A glutamate set among the nonpolar side chains of a helix is the most distinctive residue of this largely helical site on a GTP-binding protein from Alphaproteobacteria. The binder is an antibody Fv.

Target sequence: MTHIAQHLHDAFPEHSALIATLKIDDAHFQGLAEDFDALDQAIVHAEAGDDPATYERIEAMKKERLALLDTVAAYLAGKV

Starting design: VH: EVTLKESGPALVKPTQTLTLTCTFSGFLNDFQIKAAGWIRQPPGKALEWLANIEFDDEKSYNPSLKNRLTISKDTSKNQVVLTMTNMDPVDTATYYCARTYVDYFRVWGQGTMVTVSS VL: DIQMTQSPSSLSASVGDRVTITCLASEDINNYLAWYQQKPGKAPKLLIYAASTLRSGVPSRFSGSGSGTDYTLTISSLQPEDFATYYCQQAYTVPLTFGGGTKVEIK

Predicted complex (target, then binder):
């Protein structure tokens, strides 16, 4: 939980208060945040060599992480 | 909120091919069908994983089922399809589809009971 | 294949009891472990992922712990709605495998 809170706040510092609110009050945002946390943890483990993953798989996960951040950005923009 | 519903035959004869469709509905933007899986549960028994399809279309299958399984997705129809060949009475179970992310099954359909009998 | 062994297979408990369910993996699964709750006639629900991360909306009386091969689900004060069957699942490697389940019943 600490990891996910830091990464989303780091990516969207101008929305820090909104993110904190949505993580409590918004079921859709909660789902986005959980997906981001799971994906980010998987990437960290794969890059550390803890998991059996190919280069192509790691790159696909990184591309998906960027797409997820874009979705979060659009969602936050819709809430302002 | 995303919901999933399995559809397919309730009764299948031995040796026939089962085709199950999972339809996703609800909030569907850039995270439509990213990844999905199929799990079955024989009556009164534990859960058994069947197949996953990932966000990049990478597929994985339970090797104990010896290439009987095929999973595919059609994002234009919000559907994931499982095909299972050469059905046998031991395959009688409730079949679930689920939205998966990093191999955790986050949202499940209600399940559909498939009985394999002459 | 990684075998997941749950214990106990069933238990009886009263409302308010502390309940502990154990899941042992045949190999190190590096905290790639989920816990599910299933009530009769219903689909499973994910409670905990990554061994200890509680899903949004899951009551705080549920907690997950452990590492390596040994994992535990704890319900700190059992409520009437918690009588169900619980499954662990490893998400470390294919084939994904579930434990045999633990049925929690009213004493």
């Amino acid at each position: 939980m600490t990891h996910i809170a830091q990464h989303l706040h780091d990516a969207f510092p101008e929305h820090s208060a909104l993110i904190a609110t949505l993580k409590i009050d918004d079921a859709h945002f909660q789902g986005l945040a959980e997906d981001f946390d799971a994906l980010d943890q998987a990437i960290v483990h794969a890059e550390a060599g803890d998991d059996p993953a190919t280069y192509e798989r790691i790159e696909a996960m990184k591309k998906e992480r960027l797409a997820l951040l874009d979705t979060v950005a659009a969602y936050l923009a819709g809430k302002v | 909120e995303v919901t999933l519903k399995e559809s397919g035959p309730a009764l299948v004869k031995p040796t026939q091919t089962l085709t199950l469709t999972c339809t996703f509905s609800g909030f569907l933007n850039d995270f439509q069908i990213k990844a999905a899986g199929w799990i079955r549960q024989p009556p009164g028994k534990a859960l058994e994983w069947l197949a996953n399809i990932e966000f990049d279309d990478e597929k994985s299958y339970n090797p104990s089922l010896k290439n009987r399984l095929t999973i595919s997705k059609d994002t234009s129809k919000n559907q994931v399809v499982l095909t299972m060949t050469n059905m046998d009475p031991v395959d009688t179970a409730t079949y679930y589809c689920a939205r998966t992310y990093v191999d955790y099954f986050r949202v499940w359909g209600q399940g559909t009971m498939v009985t394999v009998s002459s | 294949d990684i075998q997941m062994t749950q214990s106990p297979s069933s238990l009886s408990a009263s409302v308010g009891d502390r309940v502990t369910i154990t899941c042992l993996a045949s190999e190190d699964i590096n905290n790639y472990l989920a816990w599910y709750q299933q009530k009769p006639g219903k689909a499973p629900k994910l409670l905990i992922y990554a061994a200890s991360t509680l899903r949004s909306g899951v009551p705080s009386r549920f907690s997950g712990s452990g590492s390596g091969t040994d994992y535990t689900l704890t319900i700190s004060s059992l409520q009437p709605e918690d009588f169900a069957t619980y499954y662990c699942q490893q998400a470390y490697t294919v084939p994904l495998t579930f434990g045999g389940g633990t049925k929690v019943e009213i004493k």

All structures and outcomes here are model predictions, so experiments could show something different. Numbering is sequential along each chain. Each variant is compared with the reference, the best design up to that round.

Round 1 tests heavy-chain F55->H + light-chain Y32->W. The phenylalanine rests against target R57, A60 and E64, and the tyrosine hydrogen-bonds to target H45 and D51. The variant scores below the reference. It has no reliable pose, so the loss cannot be traced to either substitution.

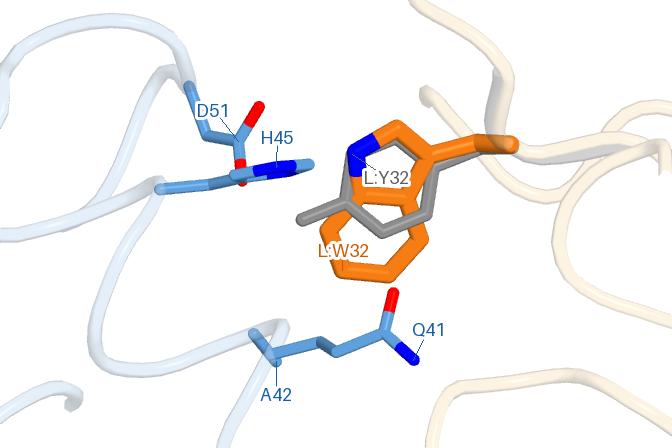
Light-chain Y32->W is overlaid on the reference pose, with the old side chain gray, the new one orange, and target Q41, A42, H45 and D51 blue. The close-ups each come from a single predicted structure, whose polar contacts are dashed; the text follows the consensus of the predictions, so the two can differ.

Round 2 makes light-chain A50->K + Y92->R. The alanine grazes target Q41, while the tyrosine lies on target D51 and P52 and hydrogen-bonds to the D50 backbone. The pair is predicted to be damaging. Its placement is uncertain, but adding positive charge near this acidic loop is apparently not enough.

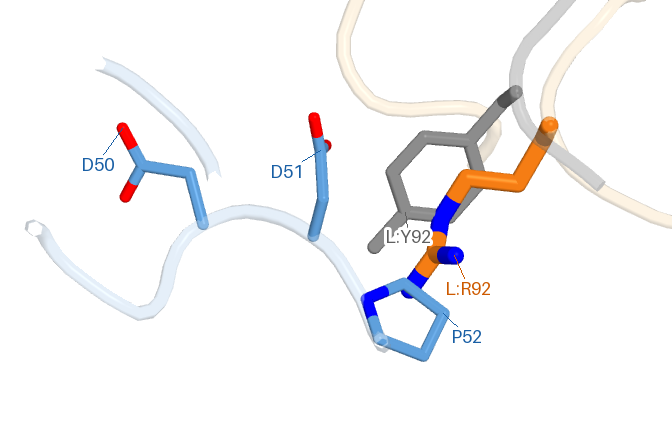
Light-chain Y92->R is shown with target D50, D51 and P52.

In round 3, heavy-chain F55->L + light-chain N30->S replaces the ring over target R57, A60 and E64 and an asparagine that brushes target H45, D50 and D51. By the model, this variant is less likely to bind. No dependable pose emerges, though leucine may cover the helix less well than a flat ring.

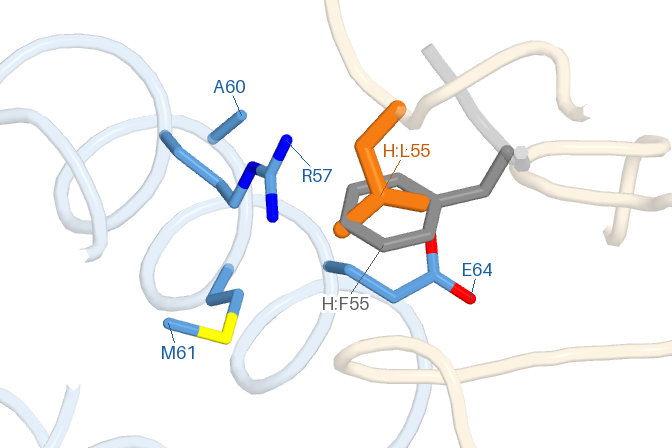
Heavy-chain F55->L appears beside target R57, A60, M61 and E64.

Round 4 combines heavy-chain V102->W + light-chain A50->T. The valine sits against target A38 and L39, and the alanine near target Q41. The result scores below the reference. Its contacts are unresolved, but tryptophan may be too bulky for the valine's space.

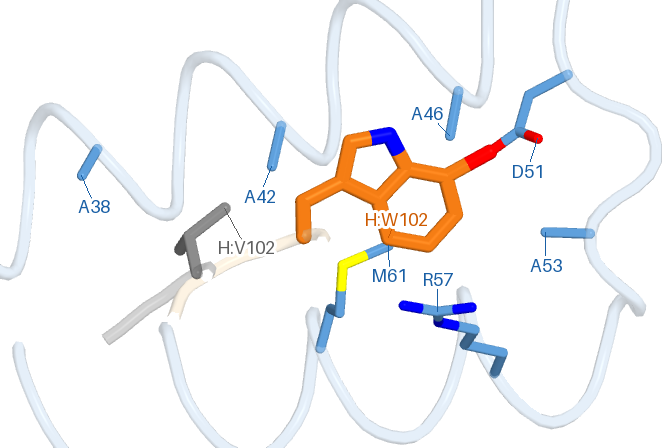
Heavy-chain V102->W is drawn among target A38, A42, R57 and M61.

Round 5 introduces heavy-chain N29->G + F31->Y. The asparagine lightly touches target H28 and T71, and the phenylalanine covers target L68 and T71. The pair is predicted to be tolerated, scoring about level with the reference, and is not kept. The tyrosine only skims target D35, heavy-chain L28 replaces F27 against target H28, and target E34 loses bonds to heavy-chain R106 and the light-chain S56 backbone. The interface seems to shift without net benefit.

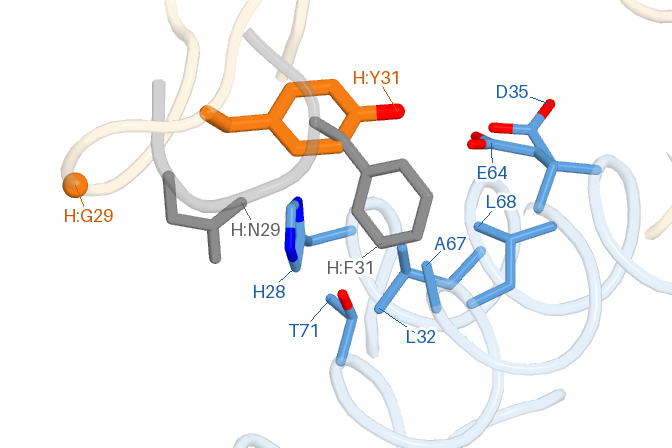
Heavy-chain N29->G + F31->Y is shown with target H28, D35, E64, L68 and T71.

Round 6 applies heavy-chain N29->T + Y101->D. The asparagine is peripheral, whereas the tyrosine contacts target D35 and L39 and hydrogen-bonds to E64. The variant scores far below the reference and cannot be placed with confidence. A carboxylate between target D35 and E64 would plausibly be repelled by both.

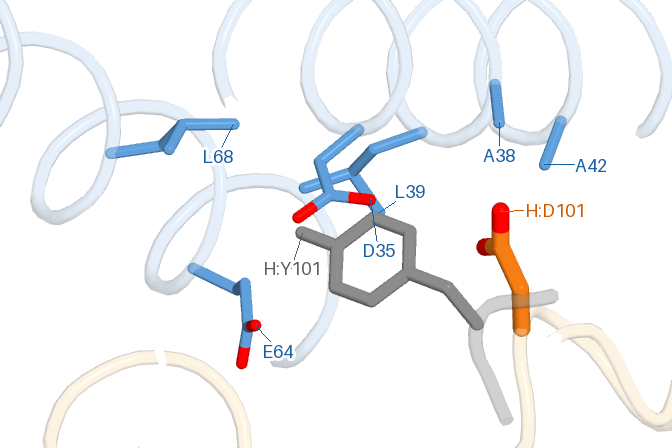
Heavy-chain Y101->D appears with target D35, L39, E64 and L68.

Round 7 pairs heavy-chain N29->T + F55->Y, changing the asparagine near target H28 and T71 and the ring on target R57, A60 and E64. The combination is predicted to be damaging. Without a trustworthy pose, the effect of the added ring hydroxyl is unclear, and the threonine could equally be responsible.

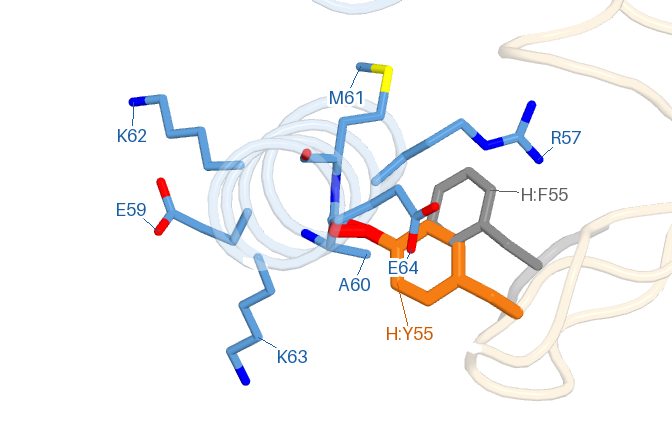
Heavy-chain F55->Y is drawn alongside target R57, A60, K63 and E64.

Round 8 tests heavy-chain F31->Y + Y101->V. The phenylalanine lies on target L68 and T71, and the outgoing tyrosine touches target D35 and L39 while bonding to E64. This variant scores far above the starting design and becomes the reference. Heavy-chain Y31 keeps the nonpolar contacts and takes over the hydrogen bond to target E64, while V101 stays against target D35. Nearby contacts rearrange: heavy-chain F55 moves from target A60 to A67, and heavy-chain E54 loses its salt bridge to target R57. Since the same tyrosine brought no gain in round 5, the smaller valine may give it room to reach the glutamate, although that round's glycine complicates the comparison.

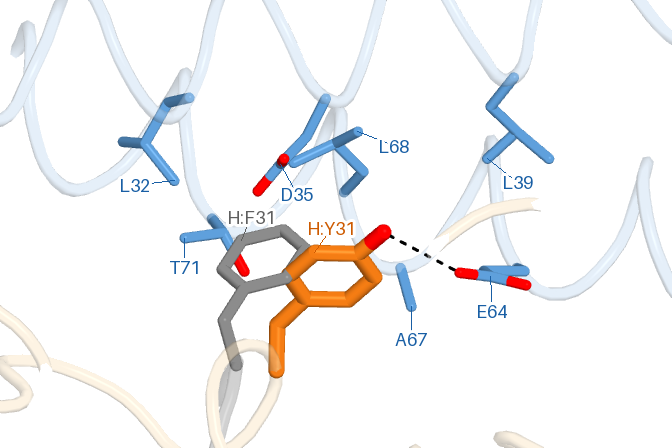
Heavy-chain F31->Y is shown with target D35, E64, A67, L68 and T71.

Round 9 makes heavy-chain Q32->S + F55->E. The glutamine is in marginal contact with target H28 and L32, and the phenylalanine now rests on target E64 and A67. By the model, binding becomes far less likely. The pose is unresolved, but a glutamate facing target E64 probably trades packing for repulsion.

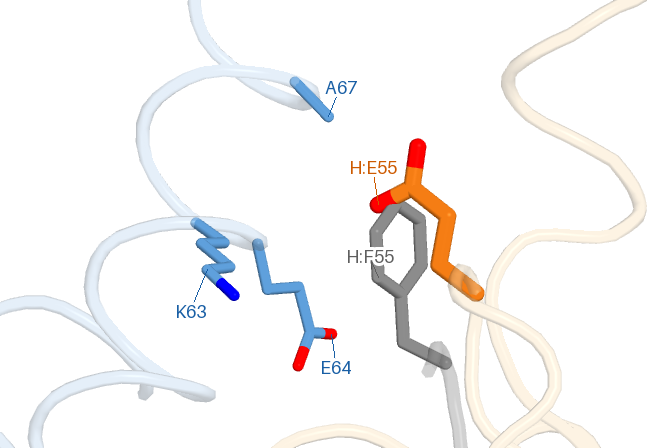
Heavy-chain F55->E appears beside target K63, E64 and A67.

In round 10, heavy-chain D103->N + R106->L replaces an aspartate paired with target R57 and an arginine paired with target E34 and D35. The change is predicted to be strongly damaging. The asparagine hardly reaches target R57, the leucine settles on target A38, and heavy-chain Y31 loses its hold on target E64. New nonpolar contacts apparently cannot replace the salt bridges.

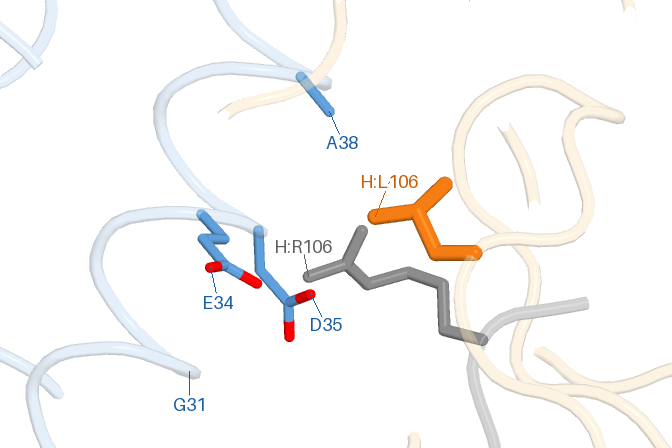
Heavy-chain R106->L is drawn with target G31, E34, D35 and A38.

Round 11 combines heavy-chain L28->F + light-chain Y32->F. The leucine touches target H28 and Y75, and the tyrosine lies against target H45 and D51, hydrogen-bonding to the latter. The pair is predicted to be advantageous and is carried forward as the reference. Heavy-chain F28 extends the leucine's contacts to target T71 and A74, while light-chain F32 shifts onto target A42. Better nonpolar coverage is a likely reason, though neither substitution is tested alone.

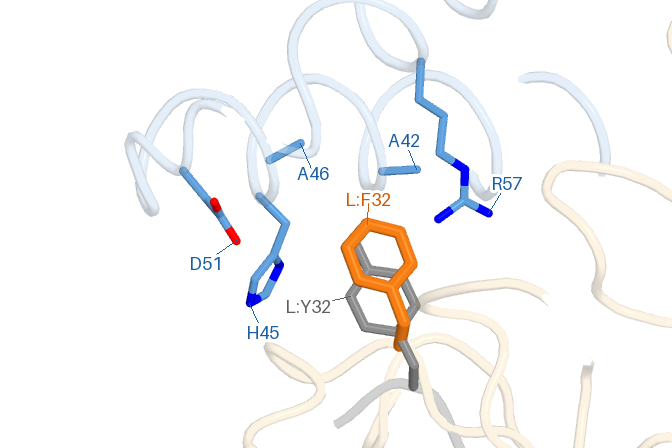
Light-chain Y32->F is shown among target A42, H45, A46, D51 and R57.

Round 12 introduces heavy-chain Q32->L + light-chain N30->Y. In this reference the glutamine hydrogen-bonds to target H28 and touches L32, and the asparagine skirts target H45, A46 and G49. The variant scores far below the reference. The tyrosine reaches target H45, D51 and P52, but the leucine makes no lasting contact, and heavy-chain E54 approaches target E64. The lost hydrogen bond and the neighboring negative charges may both contribute.

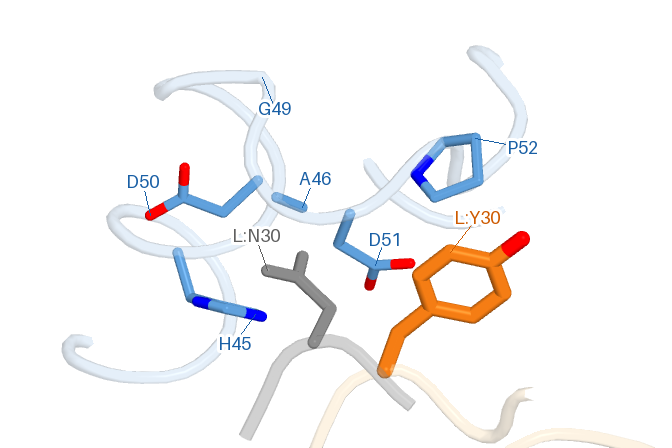
Light-chain N30->Y appears with target H45, G49, D51 and P52.

Round 13 applies heavy-chain V102->T + light-chain A50->S. The valine sits on target L39 and A42, with a backbone hydrogen bond to R57, and the alanine just reaches target Q41. The model rates the variant less likely to bind. Serine gains a hydrogen bond to target Q41, and threonine keeps the packing without the R57 bond. Its hydroxyl may be poorly suited to this nonpolar patch.

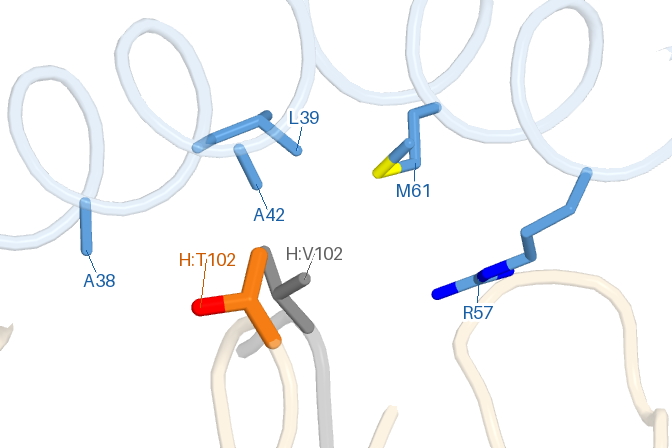
Heavy-chain V102->T is drawn beside target A38, L39, A42, R57 and M61.

Round 14 tests heavy-chain V101->F + light-chain T53->Q. The valine contacts target D35, and the threonine hydrogen-bonds to target Q41. Together the substitutions are predicted to be highly damaging. The phenylalanine adds contacts with target A38 and L39, while the glutamine touches target Q41 without bonding. These contacts hardly explain so large a drop, though round 8 also suggests that a ring at heavy-chain position 101 is unfavorable.

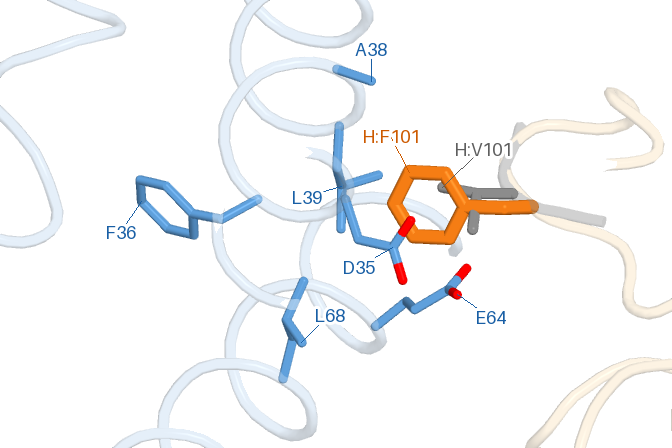
Heavy-chain V101->F is shown with target D35, A38, L39 and E64.

Round 15 makes heavy-chain Y31->A + light-chain Y49->N. The first tyrosine bonds to target E64 and spans A67, L68 and T71, and the second bonds to target D37 and rests on A38. The result scores far below the reference, with no credible pose. The shorter side chains probably cannot reach the same partners.

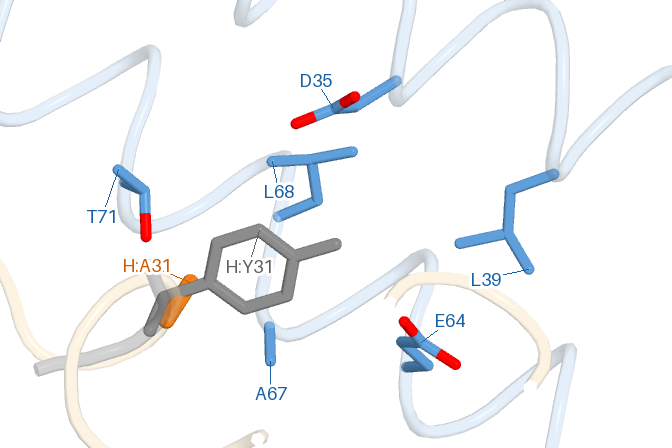
Heavy-chain Y31->A appears with target E64, A67, L68 and T71.

In round 16, heavy-chain Y31->F + D103->Y alters the hydrogen-bond partner of target E64 and the salt-bridge partner of target R57. Binding is less likely, by the model. The phenylalanine preserves the ring's packing and the new tyrosine leans on target R57, but both polar interactions disappear, which probably accounts for the decline.

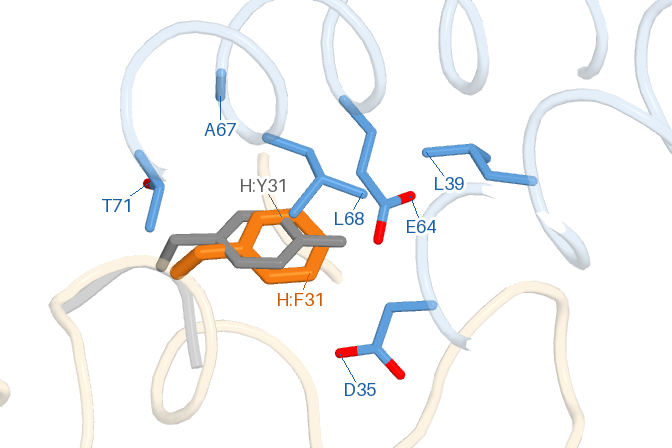
Heavy-chain Y31->F is drawn against target E64, A67, L68 and T71.

Round 17 pairs heavy-chain Y31->F + light-chain Y49->R, replacing the tyrosines bonded to target E64 and D37. This variant scores below the reference. The arginine forms a salt bridge with target D37 and a hydrogen bond to Q41, but light-chain R55 loses target E34, and the phenylalanine cannot bond to target E64. The missing heavy-chain hydroxyl, shared with round 16, is a plausible common cause.

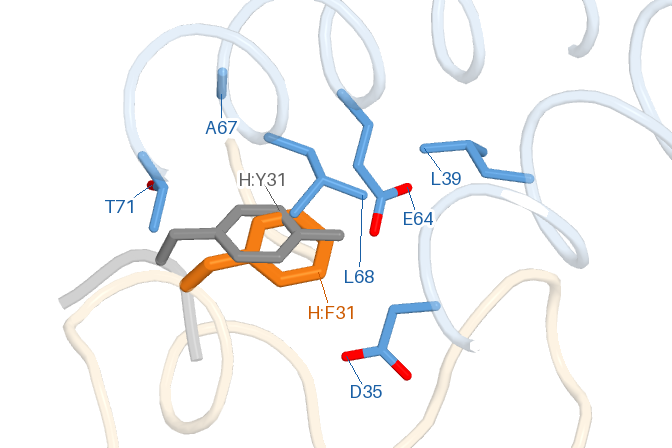
Heavy-chain Y31->F is shown near target D35, E64, L68 and T71.

Round 18 combines heavy-chain Y31->V + light-chain N30->W. The tyrosine covers target E64, A67, L68 and T71, and the asparagine is at the edge of target H45, A46 and G49. The pair is predicted to be severely damaging. Valine retains only target T71, and the tryptophan's backbone hydrogen bond with target H45 seems insufficient to compensate.

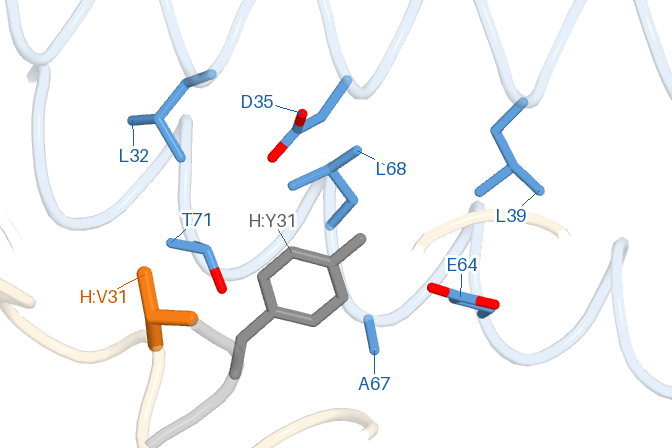
Heavy-chain Y31->V appears beside target E64, A67, L68 and T71.

The best design overall is the round 11 variant, which scores far above the start and has a confidently predicted interface. It carries heavy-chain L28->F + F31->Y + Y101->V and light-chain Y32->F.

Final design: VH: EVTLKESGPALVKPTQTLTLTCTFSGFFNDYQIKAAGWIRQPPGKALEWLANIEFDDEKSYNPSLKNRLTISKDTSKNQVVLTMTNMDPVDTATYYCARTVVDYFRVWGQGTMVTVSS VL: DIQMTQSPSSLSASVGDRVTITCLASEDINNFLAWYQQKPGKAPKLLIYAASTLRSGVPSRFSGSGSGTDYTLTISSLQPEDFATYYCQQAYTVPLTFGGGTKVEIK

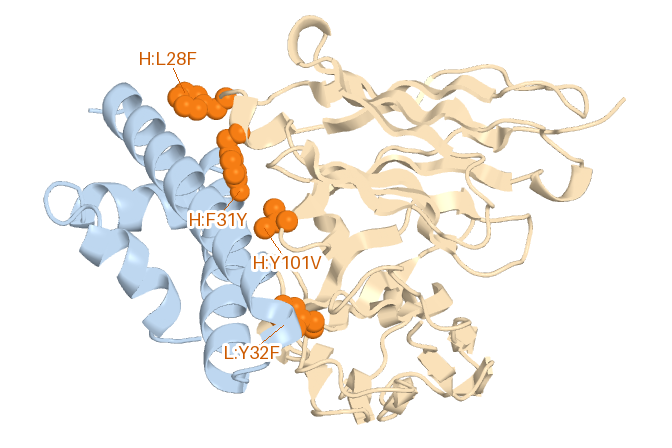
The whole final complex is shown with the target pale blue, the binder pale orange, and side chains that differ from the start as orange spheres.

Because every round changes a pair of residues, preferences at single positions remain inferences. The predictions favor a tyrosine at heavy-chain position 31 that bonds to target E64 while covering L68 and T71, together with a compact valine at heavy-chain 101. They also favor nonpolar packing around it: heavy-chain F28 by target A74 and Y75, heavy-chain F55 by target A67, and heavy-chain V102 and light-chain F32 by target A42.

Charged target residues appear to need matching partners, with heavy-chain R99 and R106 and light-chain R55 facing target E34 and D35, and heavy-chain D103 facing target R57. Heavy-chain Q32 and light-chain Y49 and T53 supply hydrogen bonds to target H28, D37 and Q41, respectively. The predictions disfavor new acidic side chains near target D35 or E64, large rings at heavy-chain 101 or 102, and giving up the heavy-chain salt bridges or the hydrogen bond to target E64 for packing alone.